# Reshaping a nanobody interface against a mouse LCCL domain

The starting design is a 120-residue nanobody that uses all three CDRs to sit on a patch of loops and strands. Its target is the LCCL domain of mouse cysteine-rich secretory protein LCCL domain-containing 1. All structures and binding outcomes here are computed, not measured.

Target sequence: MSQIVSCEVRLRDQCKGTTCNRYECPAGCLDSKAKVIGSVHYEMQSSICRAAIHYGIIDNEGGWVDVTRQGRKHYFIKSNRNGIQTIGKYHSANSF

Starting nanobody: EVQLVESGGGLVQPGGSLTLSCAASGFEFSSYRMAWYRQAPGKKRELVAGISSLGQTVYDDSVKGRFTISRDNAKNSVYLQMNSLRAEDTAVYYCARYHLSVDGKLIGVWGQGTLVTVSS

Computed backbone of the complex, before any changes:
């Protein structure tokens, strides 16, 4: 069963282990200011729903997001995709 | 103006198959998540399967591997392929336009339902 999250909820707050829940995102997360760090791989402090829009697995109508943690990455590249401008980070952090 | 019309229900033997169809009108179909729910006698209406505007799918655990939801945006239609049917799948099946608002409230538009009966 999926876990409903708001546009501002970060993965860091919802998933502490290696296996995360399936999350359900509402419509309208393009209007949120919640940050997204990275592209393709996202830093754990990123909004689940806004990262999912940036990646392209949901749009502004929302949807369901399966998350797999990807371990530590050395850097996170900023980009603008699907209406979301992300932030870059150039030192190691956990990712998804 | 918004209409969802289900079809394809009927009586089927255990192990059989049915395909449910839902014809949608009165809204921009391709922009919405769609879902199938079911309600058995004496039970709450429950999500069976959902499909997002981008084609993501979700399934209730009781139907995973047996049911497949799909959509055809050119025909404004959503489908539920039901295989390996069991008696516990007996229910009225409803097509729904699915919308989860930013405040967490589910706002759905429902069809009238189509009855599926699985019995020997």
């Amino acid at each position: 069963m999926s876990q409903i999250v708001s546009c501002e909820v970060r993965l860091r707050d919802q998933c502490k282990g290696t296996t995360c829940n399936r999350y359900e995102c509402p419509a309208g997360c393009l209007d949120s200011k919640a940050k997204v760090i990275g592209s393709v791989h996202y830093e754990m402090q990123s909004s689940i729903c806004r990262a999912a829009i940036h990646y392209g697995i949901i749009d502004n109508e929302g949807g369901w997001v399966d998350v797999t943690r990807q371990g530590r990455k050395h850097y996170f590249i900023k980009s603008n995709r699907n209406g979301i401008q992300t932030i870059g980070k150039y030192h190691s952090a956990n990712s998804f | 103006e918004v209409q969802l019309v289900e079809s394809g229900g009927g009586l089927v033997q255990p192990g059989g198959s049915l395909t449910l169809s839902c014809a949608a009108s009165g809204f921009e179909f391709s922009s919405y998540r769609m879902a199938w729910y079911r309600q058995a006698p004496g039970k709450k209406r429950e999500l069976v399967a959902g499909i997002s505007s981008l084609g993501q799918t979700v399934y209730d655990d009781s139907v995973k591997g047996r049911f497949t939801i799909s959509r055809d945006n050119a025909k404004n239609s959503v489908y539920l392929q039901m295989n390996s049917l069991r008696a516990e799948d007996t229910a009225v099946y409803y097509c729904a336009r699915y919308h989860l608002s930013v405040d967490g409230k589910l706002i759905g538009v429902w069809g009238q339902g189509t009855l599926v009966t699985v019995s020997s």

Numbering is sequential along each chain rather than by an antibody scheme, and residues are the nanobody's unless marked as the target's.

In CDR1, R33 forms a salt bridge with target E24. CDR2 gathers around target W64 through S52, Q56 and V58, while L54 lies against target I58 and D59. In CDR3, Y98 and H99 hydrogen-bond to target E24 and E61 respectively, and L100 rests on target I4, E24 and P26. Each trial modifies the template, meaning the best design so far, and is compared with it.

## Trial 1: Q56S, V58D and Y98R

With Q56S, V58D and Y98R together, predicted binding is weaker. In the template, Q56 hydrogen-bonds to the backbone of target I57 and W64, V58 touches target R22 and W64, and Y98 engages target E24. The variant cannot be placed reliably, and no single replacement can be blamed.

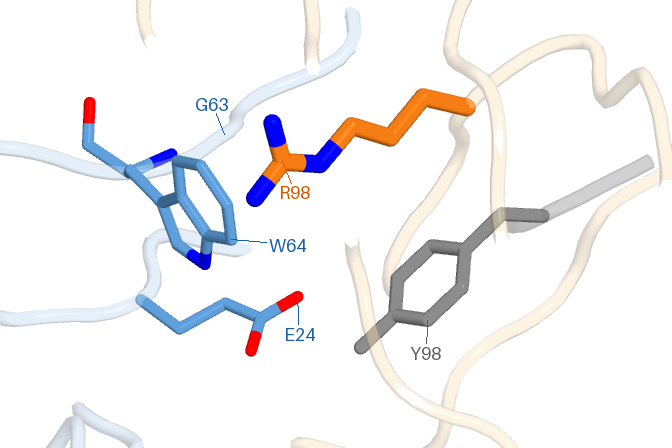
Y98R near target E24, G63 and W64, with the old side chain gray, the new one orange and target residues blue. The close-ups each come from a single predicted structure, whose polar contacts are dashed; the text goes by what most predictions agree on, which may be fewer bonds.

## Trial 2: S101F

The CDR3 replacement S101F is predicted to impair binding. Serine only grazes target P26, so it has little contact to lose. A phenyl ring may crowd the site or disturb the loop, but there is no dependable model of the complex to confirm either.

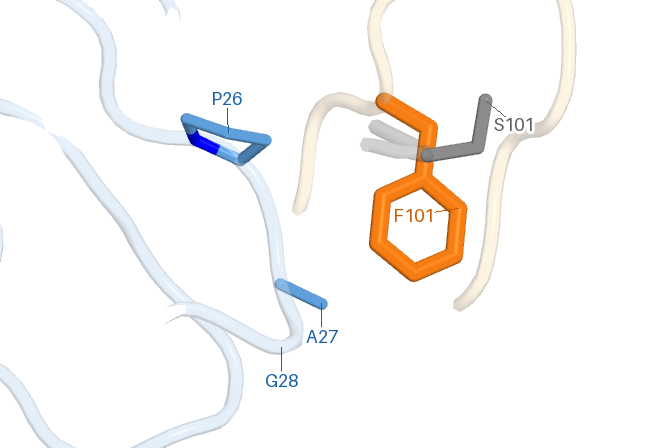
S101F beside target P26, A27 and G28.

## Trial 3: H99R

Predicted affinity is higher with H99R, which enters the template. Histidine's hydrogen bond to target E61 becomes a salt bridge, and arginine also lies against target A27. Its length and positive charge plausibly suit this acidic part of the site.

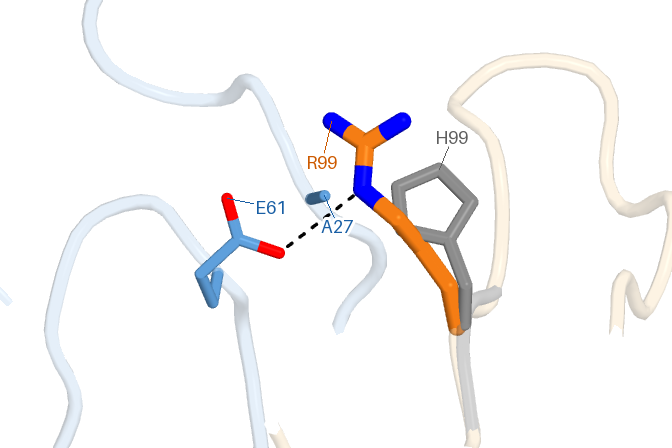
H99R with target A27 and E61.

## Trial 4: L100V

The L100V variant is predicted to bind worse. Leucine spans target I4, E24 and P26 while its backbone hydrogen-bonds to that of target A27. Valine is shorter and branches closer to the main chain, so it may fit this surface poorly, though its placement is uncertain.

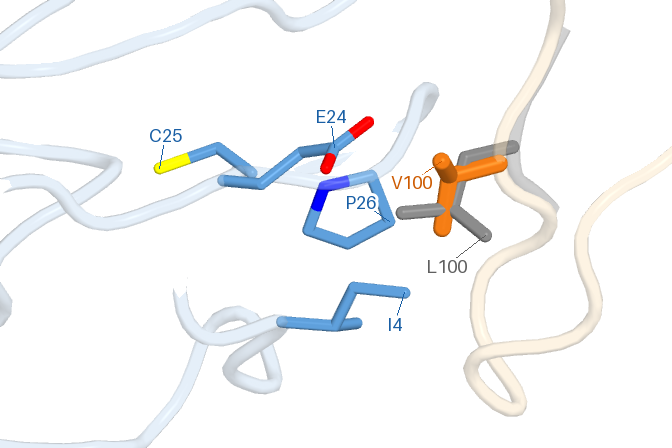
L100V among target I4, E24, C25 and P26.

## Trial 5: I51F, Q56W and S101M

Combining I51F, Q56W and S101M makes predicted binding much weaker. I51 and S101 hardly reach the target, whereas Q56 bonds to its backbone. All three side chains grow, so crowding is possible, but no trustworthy arrangement emerges to show where.

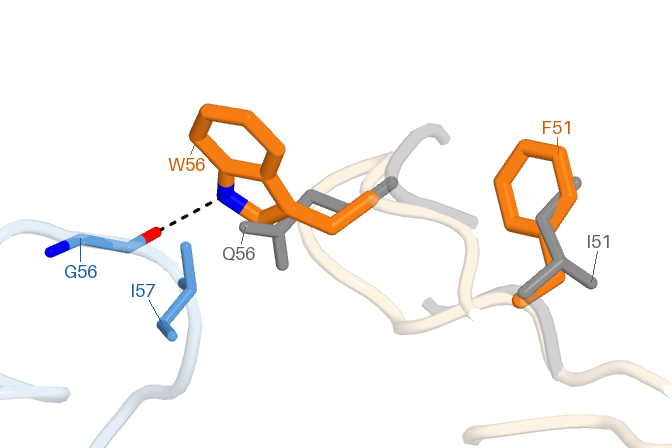
Q56W and I51F near target G56 and I57, with the old binder laid onto the new pose.

## Trial 6: R33I

R33I leaves predicted affinity about the same, and the template keeps arginine. The salt bridge to target E24 and the hydrogen bond to the backbone of target C25 disappear, leaving isoleucine against target E61 and W64.

Other contacts shift too. L47 reaches target W64 and the Y59 backbone bonds to target R22, while S52 loses its packing and Q56 its hydrogen bond with target W64. The gains may offset the losses.

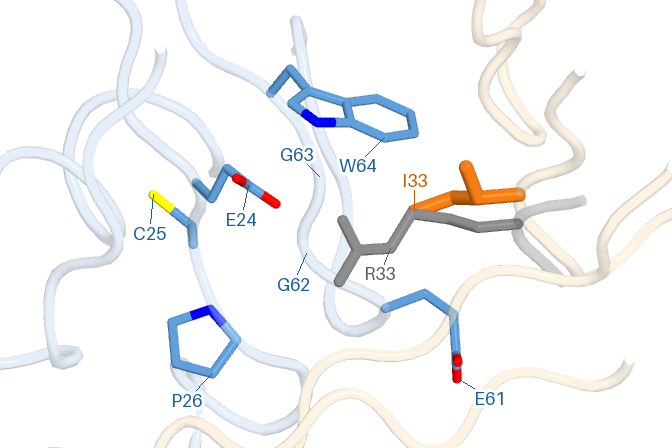
R33I with target E24, C25, E61 and W64.

## Trial 7: Q56M

Q56M is predicted to impair binding severely. Methionine is similar to glutamine in length but lacks the amide that bonds to the backbone of target I57 and W64. Polarity or shape could be responsible; without a reliable pose, the cause stays open.

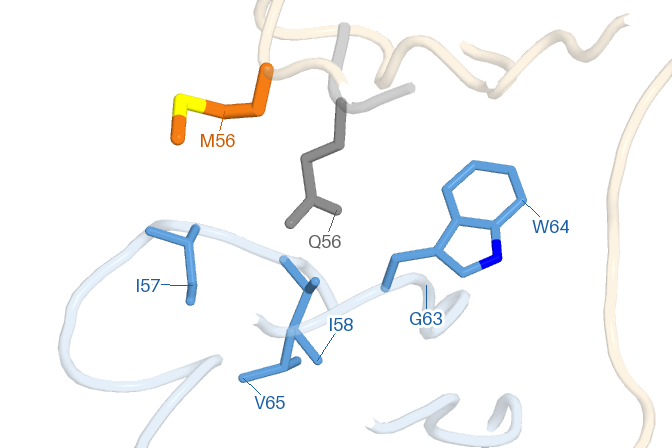
Q56M near target I57, I58 and W64.

## Trial 8: S52M

Predicted affinity is far lower with S52M. The small serine sits directly against target W64, and the variant finds no convincing way to dock. A reasonable inference is that methionine needs more room than this spot offers.

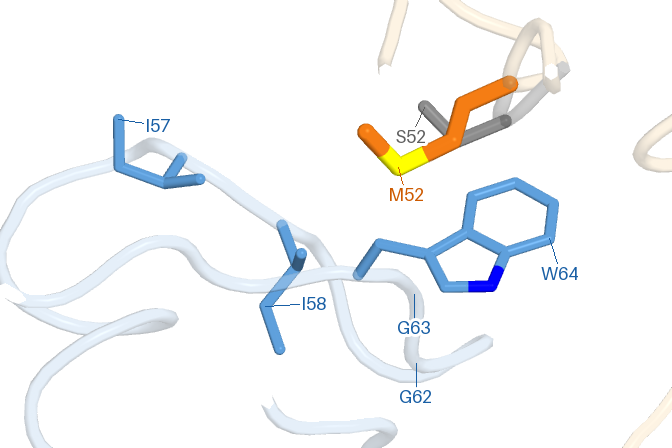
S52M beside target I57, I58, G63 and W64.

## Trial 9: Y32H, V58D and V102P

The modelled interface improves greatly with Y32H, V58D and V102P, and all three are carried forward. D58 keeps the contact with target W64 and adds a salt bridge to target R22, which valine only touched. P102 meets target A27 where valine met target G28, and position 32 has no steady contact before or after.

The gain comes despite some losses, including the salt bridge from R99 to target E61. The new charge pair is an attractive explanation, but proline may also stiffen CDR3, and no replacement is isolated. V58D was also part of the weaker combination in trial 1.

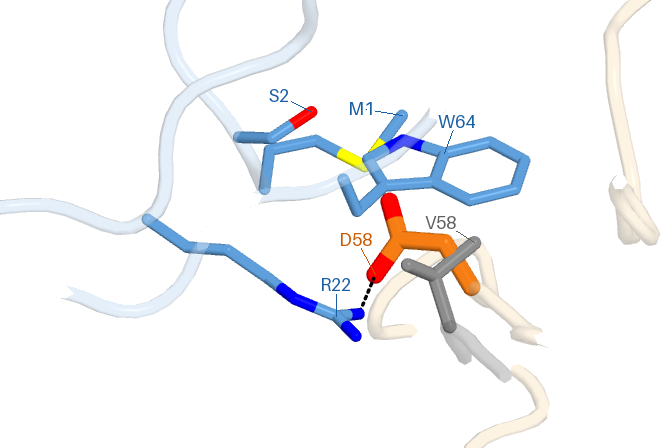
V58D with target M1, S2, R22 and W64.

## Trial 10: Q56A

With Q56A, the modelled interface deteriorates. Alanine gives up the hydrogen bonds to the backbone of target I57 and W64 and only brushes the latter. P102 also leaves target A27. New contacts, such as a hydrogen bond from D58 to target S2, apparently do not compensate.

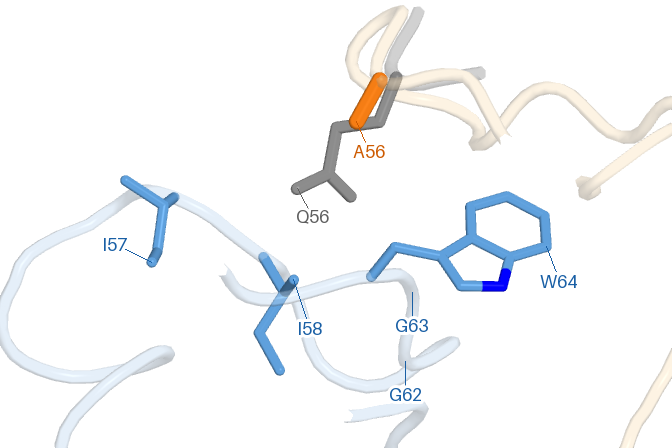
Q56A near target I57, G63 and W64.

## Trial 11: S53V

S53V is predicted to bind slightly better and joins the template. Serine's hydrogen bond to target D59 gives way to packing against target D59 and E61. Even acidic side chains have carbon stretches that valine can rest on, which may explain the small gain.

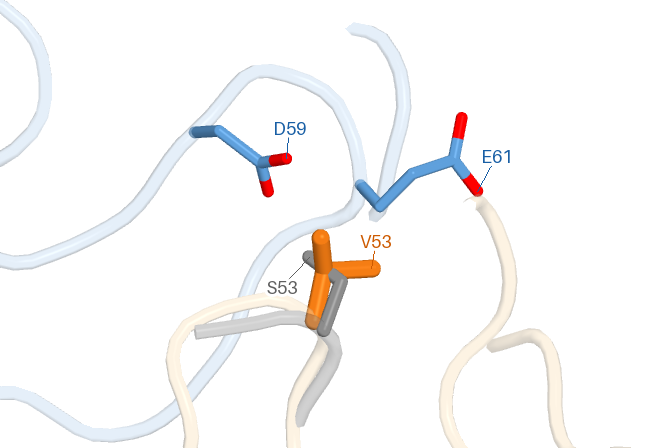
S53V beside target D59 and E61.

## Trial 12: T57D, L100R and S101M

Together, T57D, L100R and S101M give lower predicted affinity. D57 retains the backbone hydrogen bond to target R22, M101 remains peripheral, and R100 keeps leucine's contacts while adding a salt bridge to target E24. These contacts do not explain the decline, and an extra salt bridge clearly guarantees nothing.

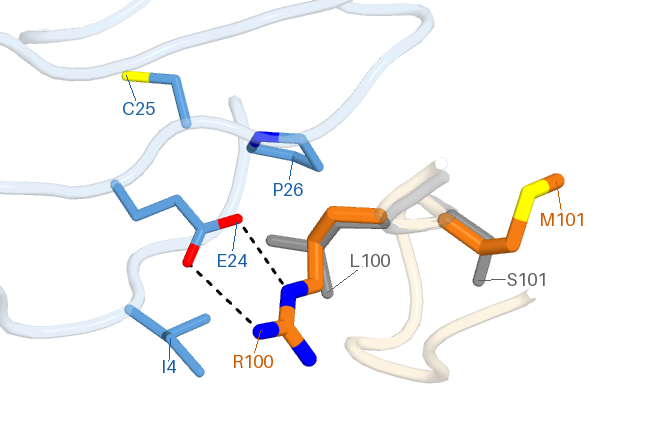
L100R and S101M with target I4, E24, C25 and P26.

## Trial 13: R33I

On the current template, R33I makes predicted binding much weaker. It again removes the side chain that bonds to target E24 and C25, but now no credible complex results. The template has acquired Y32H, S53V, V58D and V102P since trial 6, and perhaps no longer allows the compensating shift seen there.

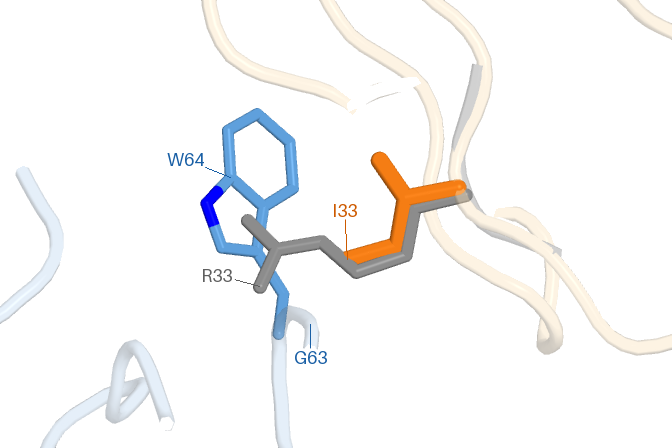
R33I near target G63 and W64, with the old binder laid onto the new pose.

## Trial 14: V53N

Predicted binding is essentially unchanged by V53N, so valine stays. Asparagine restores a hydrogen bond to target D59 while still touching target E61. Both residues reach that glutamate, which suggests that reach matters more here than polarity.

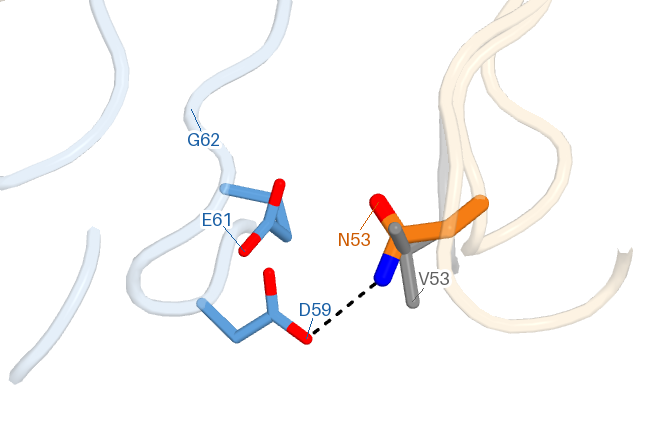
V53N with target D59, E61 and G62.

## Trial 15: P102F

The P102F variant is predicted to bind worse. In this template proline only skims target P26, A27 and G28, and phenylalanine gets no better hold, although R99 regains its salt bridge to target E61. The contacts offer no clear cause; proline may help by restraining the loop.

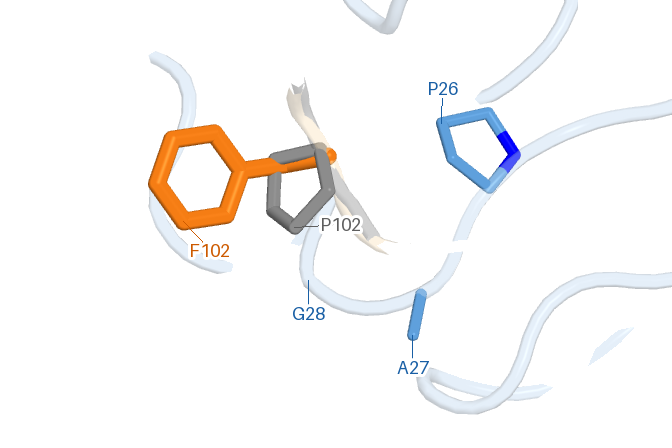
P102F beside target P26, A27 and G28.

## Trial 16: Q56V

Predicted affinity holds about level with Q56V, and glutamine is retained. Valine loses the hydrogen bonds to the target backbone but stays against target W64. Elsewhere, L54 gains contact with target I57 and R33 loses its bond to target C25.

Glutamine's hydrogen bonds thus look dispensable if the packing fits. Alanine may be too small for that, and methionine the wrong shape.

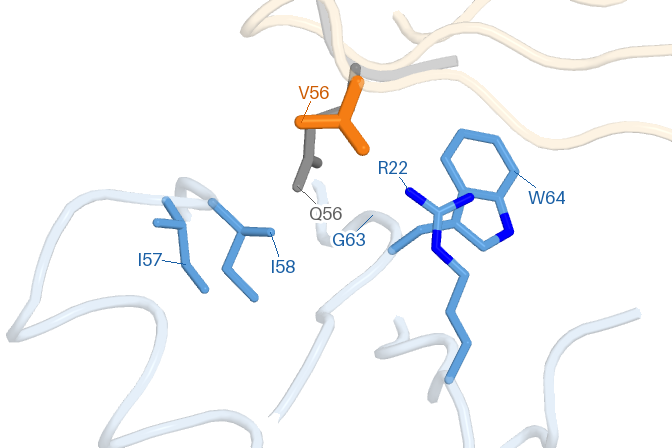
Q56V among target R22, I57, I58 and W64.

## Trial 17: S31D

The CDR1 replacement S31D makes no appreciable difference to predicted binding and is not kept. Either residue scarcely reaches target E61, consistent with a position at the rim. Added contacts elsewhere, including L47 with target M1, bring no evident benefit.

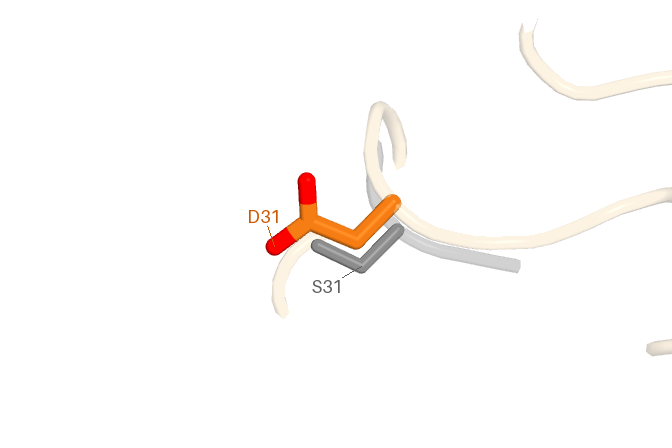
S31D, with no target residue close enough to be drawn.

## Trial 18: L54W

Predicted binding is far weaker with L54W. Leucine fits against target I58 and D59, whereas the tryptophan variant has no well-defined placement. Its broad, rigid ring may be too large for this stretch of target loop.

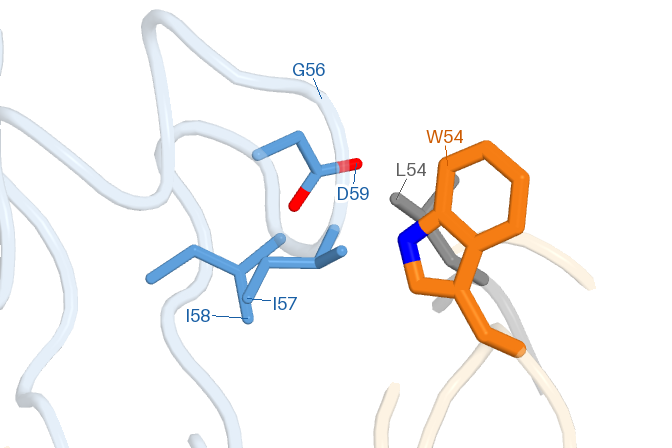
L54W near target G56, I57, I58 and D59.

## The final design

The best design is the template from trial 11, carrying Y32H, S53V, V58D, H99R and V102P. It is predicted to bind far better than the start, with moderate confidence in the modelled interface.

Final sequence: EVQLVESGGGLVQPGGSLTLSCAASGFEFSSHRMAWYRQAPGKKRELVAGISVLGQTDYDDSVKGRFTISRDNAKNSVYLQMNSLRAEDTAVYYCARYRLSPDGKLIGVWGQGTLVTVSS

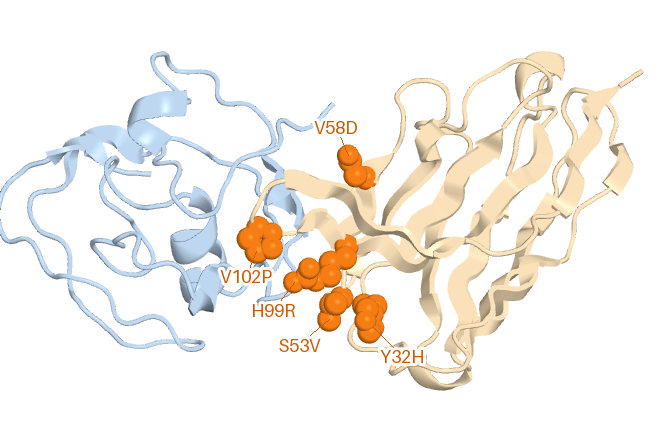
The final complex, with the target pale blue, the binder pale orange and side chains that differ from the start as orange spheres.

## What this target wants

The predictions favor a closely fitted CDR2 around target W64: a small serine at 52, leucine at 54, and glutamine or valine at 56. Valine and asparagine serve about equally at 53, beside target D59 and E61.

They also favor complementary charges, with R33 facing target E24 and D58 facing target R22, although the support for D58 is shared with H32 and P102. In CDR3, Y98 hydrogen-bonds to target E24, and leucine suits position 100, against target I4 and P26. Arginine is preferred to histidine at 99, where it ends up against target A27 without its earlier salt bridge.

The replacements to avoid, on these predictions, are methionine at 52 or 56, alanine at 56, valine at 100, and large aromatics at 54, 101 or 102. R33 is best kept, since its replacement is tolerated in one template and very costly in a later one.